Client: The target is an acetyltransferase (GNAT) family protein from Lactobacillaceae.

Target sequence: MNRWKAYRKKFKRHNNAFFFIIVKDKHIGLIRVVTDRKNSAVRISPFLILPSYQGKGYAQLGLQLIEEQFPLIQTWYVDTIAEEPKLVHLYRKVGFQQLPDRETTINEHMHIIYFVKVRS

Starting minibinder: MEEAIRPFYISGFMSEGERKELKDFLRKAIKELKKLEKEGKEDEFYFDFEKRLLEFVKAFGNEFSIKVLEEILKELD

A model of the two together, with the target as the first chain:
Amino acid sequence: MNRWKAYRKKFKRHNNAFFFIIVKDKHIGLIRVVTDRKNSAVRISPFLILPSYQGKGYAQLGLQLIEEQFPLIQTWYVDTIAEEPKLVHLYRKVGFQQLPDRETTINEHMHIIYFVKVRS
Amino acid sequence: MEEAIRPFYISGFMSEGERKELKDFLRKAIKELKKLEKEGKEDEFYFDFEKRLLEFVKAFGNEFSIKVLEEILKELD
Repeated sequence: MNRWKAYRKKFKRHNNAFFFIIVKDKHIGLIRVVTDRKNSAVRISPFLILPSYQGKGYAQLGLQLIEEQFPLIQTWYVDTIAEEPKLVHLYRKVGFQQLPDRETTINEHMHIIYFVKVRS
Repeated sequence: MEEAIRPFYISGFMSEGERKELKDFLRKAIKELKKLEKEGKEDEFYFDFEKRLLEFVKAFGNEFSIKVLEEILKELD
């Protein structure tokens, strides 16, 4: 219990929240959100779906469900690998727009690109 | 039993059952990565997933939090 006080104090400072995505009583993914309750923005990082559960629409559902947990948040941020077209398509389909001047190079074949969604 | 999202709020109190759930998920994720590697399926998806899993572990905070996570996994086994 005392070690949780140290964890709680540290994470309270950063306004982190972690969620499991559950399908048929199985934990198939994790979503971390970083929030500032004084601001109207949330960053989703990381966002994981187990490899064996990908390609089934669960990422789209997880995003929908997480947004429902924060109904007052207007601005949402995500990132993904530019070379993963399924995720790029997903984010655009659900209303995210790429930030054109922000990119992180991992190597010659892999780049992280960043997206923003502004609601209402 | 359909799809749901359930908060796992680290800054709060983590029950024994929630700790087990986190441990089980982390083991499953690592096992799935190792399976893809063994099968030669180290594509862009594999590396993105590995990176995001590492970012999740680091998101417990700093390097101290990563070490504590590792010790928790060892203690729960």

Consultant: Every structure and shift in binding here is computed, not measured.

Client: True or false: the M1S, M14V, A29V and F60V variant would outperform the starting design.

Consultant: False, it is predicted to do far worse. Binder M1 and A29 originally just graze target K24 and L50, respectively, while binder M14 and F60 lack steady contacts. The variant cannot be placed reliably, so the cause is unclear. The starting design stays.

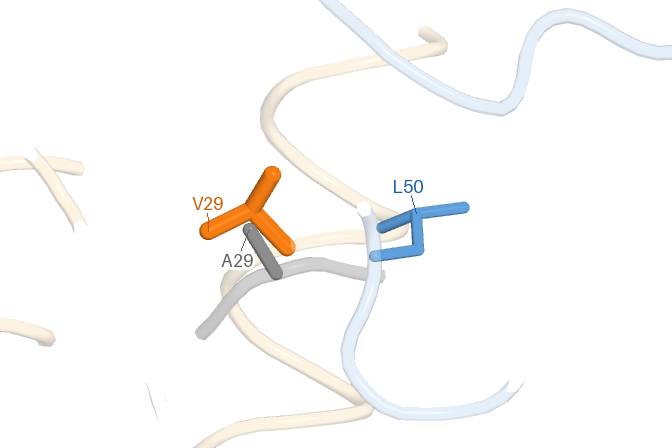
A29V beside target L50, with the old side chain gray, the new one orange and target residues blue. In every panel, a dashed line is a polar contact in that particular model; the description keeps to bonds found in a majority of the models.

Client: Would E3L, A4K, D48A and F60S raise or lower binding?

Consultant: Raise it, in the prediction, so they carry forward. Binder E3 lies against target L61; leucine also reaches I21, V23, Y58 and L65, a greasy patch that plausibly suits it better. Binder K4 keeps the backbone hydrogen bond to target I22, position 48 trades target I81 for a backbone bond to target F47, and position 60 stays unengaged. The pose shifts too, and no single change earns the credit.

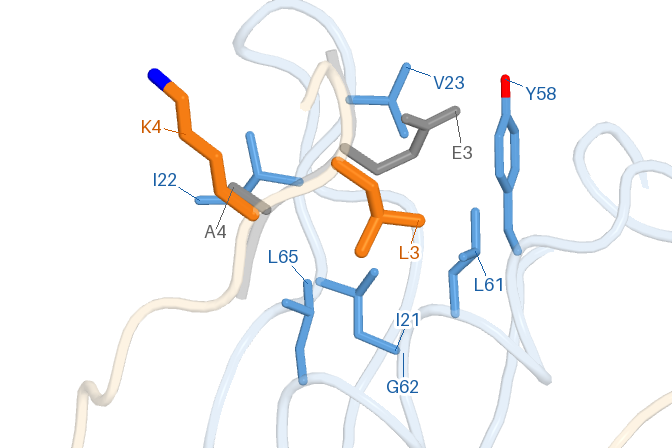
E3L and A4K with target I21, I22, V23, Y58, L61 and L65.

Client: How do R52E and G61I affect the bound state?

Consultant: It is predicted to be stabilised, and both are kept. Binder R52 sits near the like-charged target K10, whereas E52 forms a salt bridge with it and a backbone hydrogen bond to target R3. Binder I61 adds contact with target I81 and M110. Either change could help.

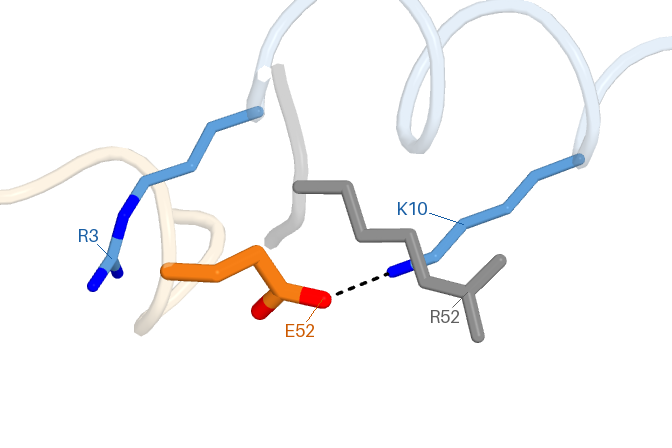
R52E with target R3 and K10.

Client: P7A with F45I would impair recognition. True?

Consultant: True, predicted recognition falls sharply, and both are dropped. Binder position 7 still meets target F19, but loop position 45 loses target L48. This step cannot separate their effects.

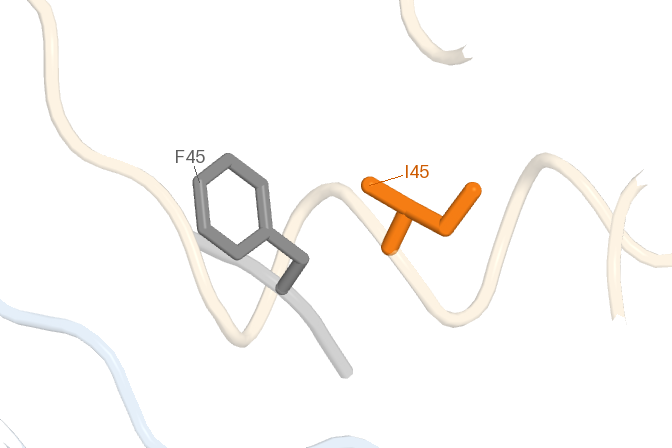
F45I, with no target residue close enough to draw.

Client: Tell me whether E2Q, E21D, L36Y and D43E affect binding.

Consultant: They aren't predicted to, and none is kept. Binder positions 2 and 43 remain peripheral, 21 keeps target H27 while adding F20, and 36 still rests on target P51.

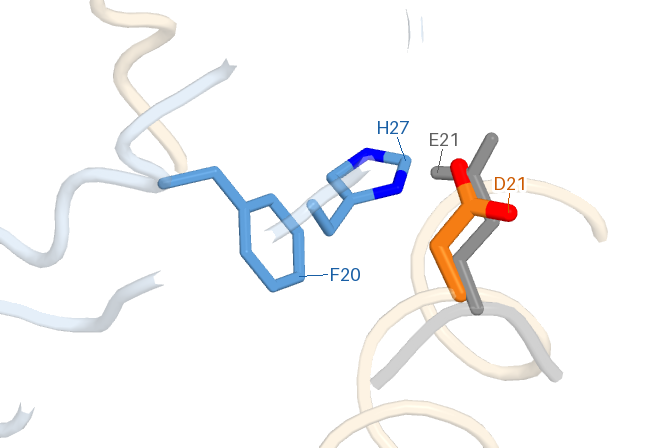
E21D with target F20 and H27.

Client: After Y46F, does binding go down?

Consultant: No, predicted binding goes up, giving the best design so far. In the binder's loop, tyrosine contacts target F47, while phenylalanine reaches target P46 and L48 too. Removing the hydroxyl probably lets the ring settle into nonpolar surroundings.

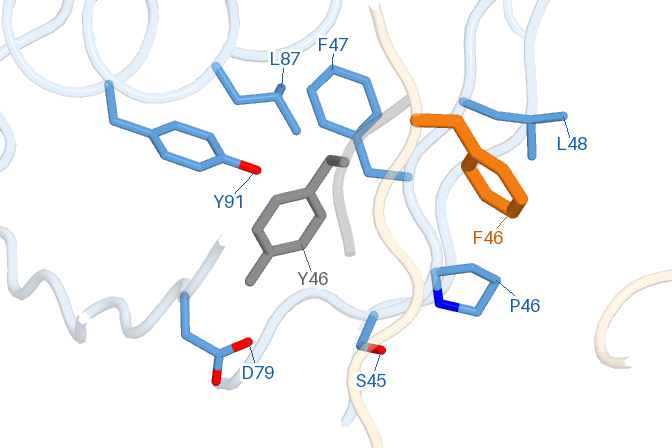
Y46F with target P46, F47 and L48.

Client: True or false: F45I alone would outperform the best design so far.

Consultant: False, it is expected to do far worse and is discarded. Binder F45 now nestles against target Q54, A59, L87 and L90; isoleucine meets target P51 and Q54 instead. The shorter, branched side chain apparently cannot fill the ring's place.

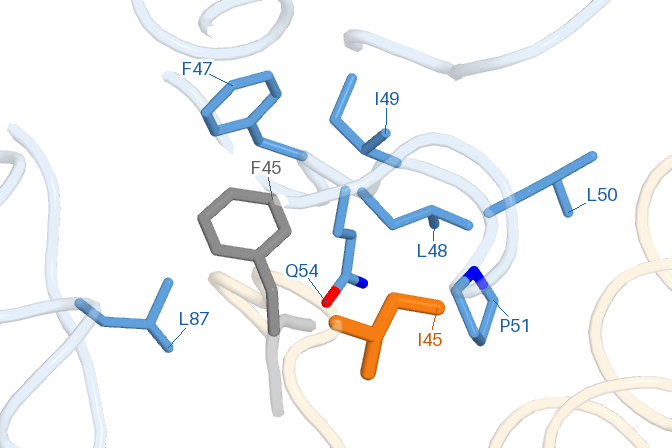
F45I with target P51, Q54 and L87.

Client: Would L3I, E50A, E52Q and V68Y raise or lower binding?

Consultant: Lower it, the prediction says, so none stays. Binder I3 keeps leucine's partners, but binder A50 loses target Y7 and salt bridges to target K10, R32 and R43. Binder Q52 exchanges its bridge to target K10 for contacts with target P46, F47 and L48, and binder Y68 loses target W4 and Y7. Lost charge pairing may matter, though the whole pose moves.

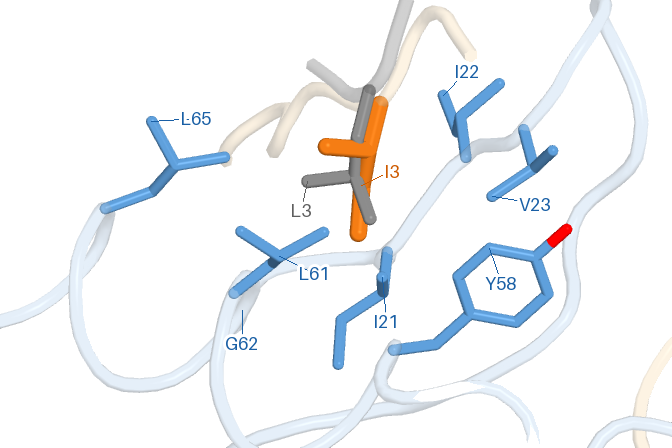
L3I with target I21, V23, Y58, L61 and L65.

Client: What do E21A and K28E do to the bound state?

Consultant: They are predicted to destabilise it greatly and are dropped. On the binder's first helix, A21 retains target F20 and H27, while E28 retains target L50 and even gains a salt bridge to target K26. These contacts don't explain the loss.

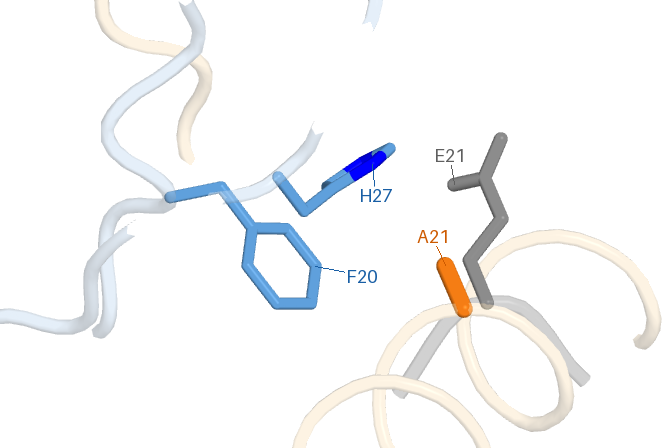
E21A with target F20 and H27.

Client: F8H, F45Y, F46L and F56Q would impair recognition. True?

Consultant: True, modelled recognition suffers badly, so the phenylalanines stay. Binder H8 keeps its strand's backbone bond to target F18 but loses target F19 and L30. Binder Y45 leaves its pocket for target G55, binder L46 gives up target P46, F47 and L48, and binder Q56 abandons target R3 and W4. Reduced nonpolar packing is a likely cause, though each change's share is unknown.

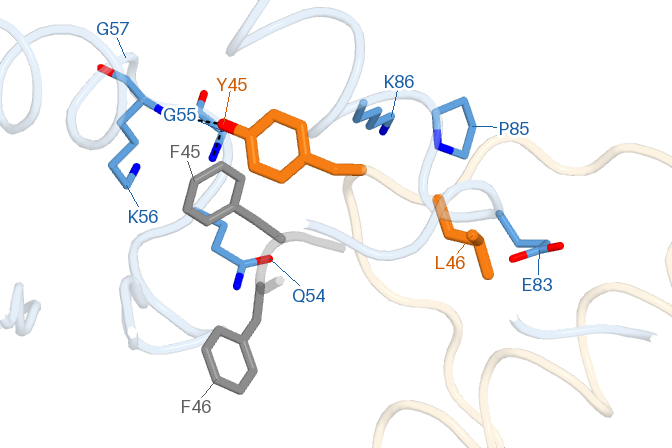
F45Y and F46L with target Q54, G55 and K86.

Client: Tell me whether K51R affects binding.

Consultant: It seems to: computed binding weakens, so lysine stays. On the binder's second helix, K51 has no steady partner, and arginine only brushes target R3. Binder F45 loses target L90 and binder L54 loses target I112, suggesting an indirect cost.

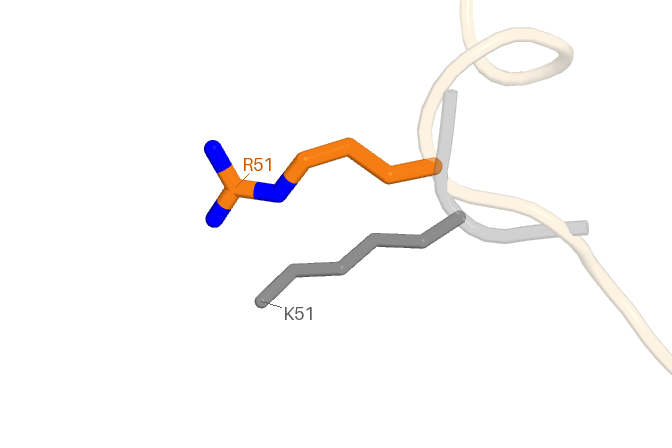
K51R, with no target residue near enough to show.

Client: After E21A and A59E, does binding go down?

Consultant: No, it is predicted to stay about level, and neither is kept. Binder A21 holds target F20 but loses H27, while binder position 59 loses only a faint contact with target M110. Since alanine is tolerated here, K28E becomes the likelier culprit in the earlier pairing.

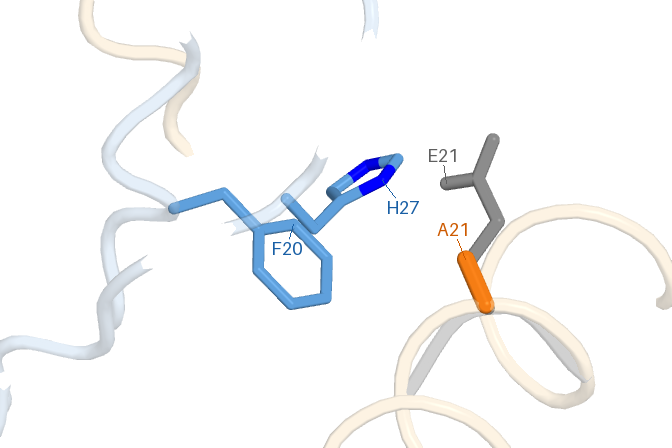
E21A beside target F20 and H27.

Client: True or false: P7E with E50A would outperform the best design so far.

Consultant: False, predicted binding is far weaker, and both are dropped. Binder position 7 still lies against target F19, but A50 again forfeits target Y7 and the bridges to target K10, R32 and R43. That basic cluster probably needs an acidic partner, although E50A is never tried alone.

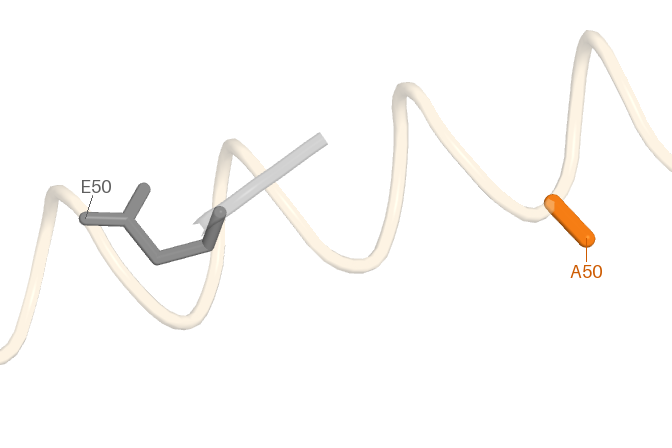
E50A, with no target residue within drawing range.

Client: Would V68Y alone raise or lower binding?

Consultant: Lower it greatly, by prediction, so valine remains. On the binder's third helix, V68 sits against target W4 and Y7. Tyrosine keeps both, adds target F11 and P46, and hydrogen bonds to target Y7. The contacts don't account for the drop; the larger ring may crowd the site.

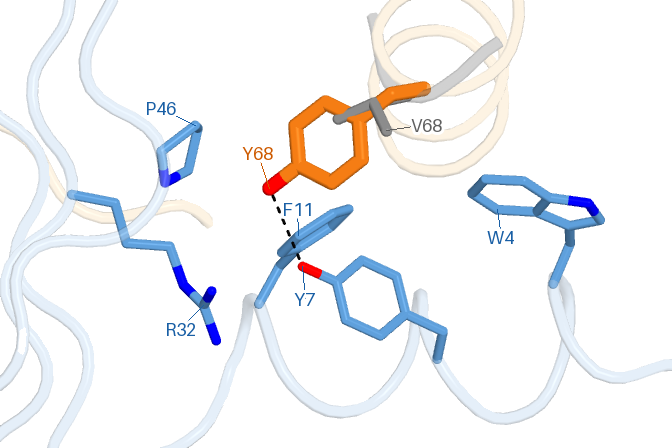
V68Y with target W4, Y7, F11 and P46.

Client: How would you characterise the impact of A59E alone on the bound state?

Consultant: It is predicted to be essentially unaltered, and alanine stays. Binder A59 skims target M110 from a loop, and glutamate merely skims target N107 as well, so little seems to depend on this position.

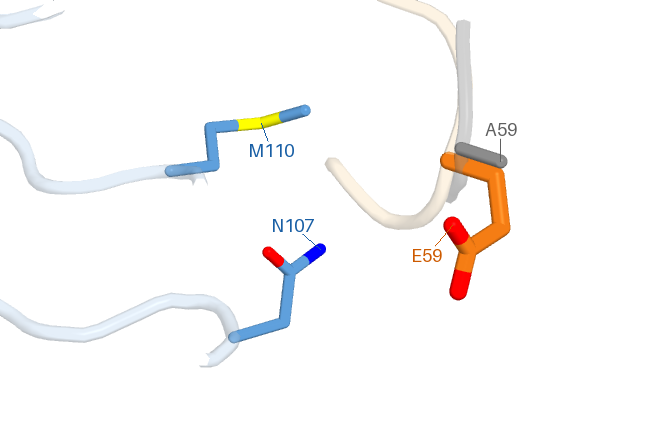
A59E with target N107 and M110.

Client: L22I, K28Y, L36I and F45E would impair recognition. True?

Consultant: True, a large loss is predicted, and none is kept. Binder I22 retains target F20 but loses L30, while binder Y28 and I36 still meet target L50 and P51, respectively. Binder E45 has no lasting contact. A charge probably suits the ring's largely nonpolar pocket poorly, though the other changes may contribute.

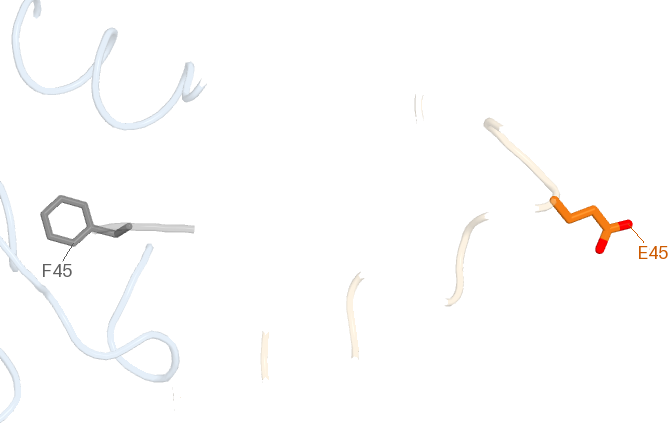
F45E, with no target residue close enough to appear.

Client: Which design is best overall?

Consultant: The one carrying E3L, A4K, Y46F, D48A, R52E, F60S and G61I. It is predicted to bind far better than the start, with a confidently modelled interface.

Final sequence: MELKIRPFYISGFMSEGERKELKDFLRKAIKELKKLEKEGKEDEFFFAFEKELLEFVKASINEFSIKVLEEILKELD

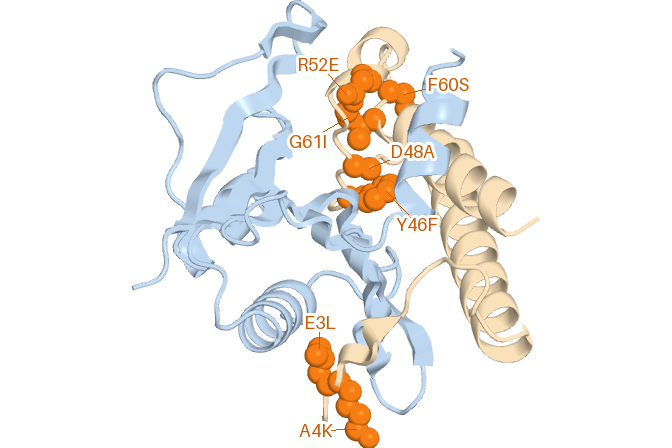
The whole final complex, target pale blue and binder pale orange, with side chains that differ from the start as orange spheres.

Client: What does this target want from a binder?

Consultant: The predictions favor a binder strand whose positions 4, 6 and 8 pair through the backbone with target I22, F20 and F18. Nonpolar binder L3 and I5 cover the patch around target I21 and L65, while binder F8, L22 and F25 gather around target F20 and L30.

In the binder's central loop, they favor phenylalanine at 45, against target L87 and L90, and at 46, against target P46, F47 and L48. Single changes support both, as well as a compact valine at binder position 68 beside target W4 and Y7. Acidic binder residues at 50 and 52, facing the basic cluster around target K10, and isoleucine at 61, against target I81 and M110, also look useful, though that evidence comes from combined changes.

On the binder, the predictions argue against replacing F45, or placing tyrosine at 68 or arginine at 51, and less certainly against removing the charge at 50 or reversing it at 28. Positions 21 and 59 appear tolerant, and extra contacts alone do not ensure better predicted binding.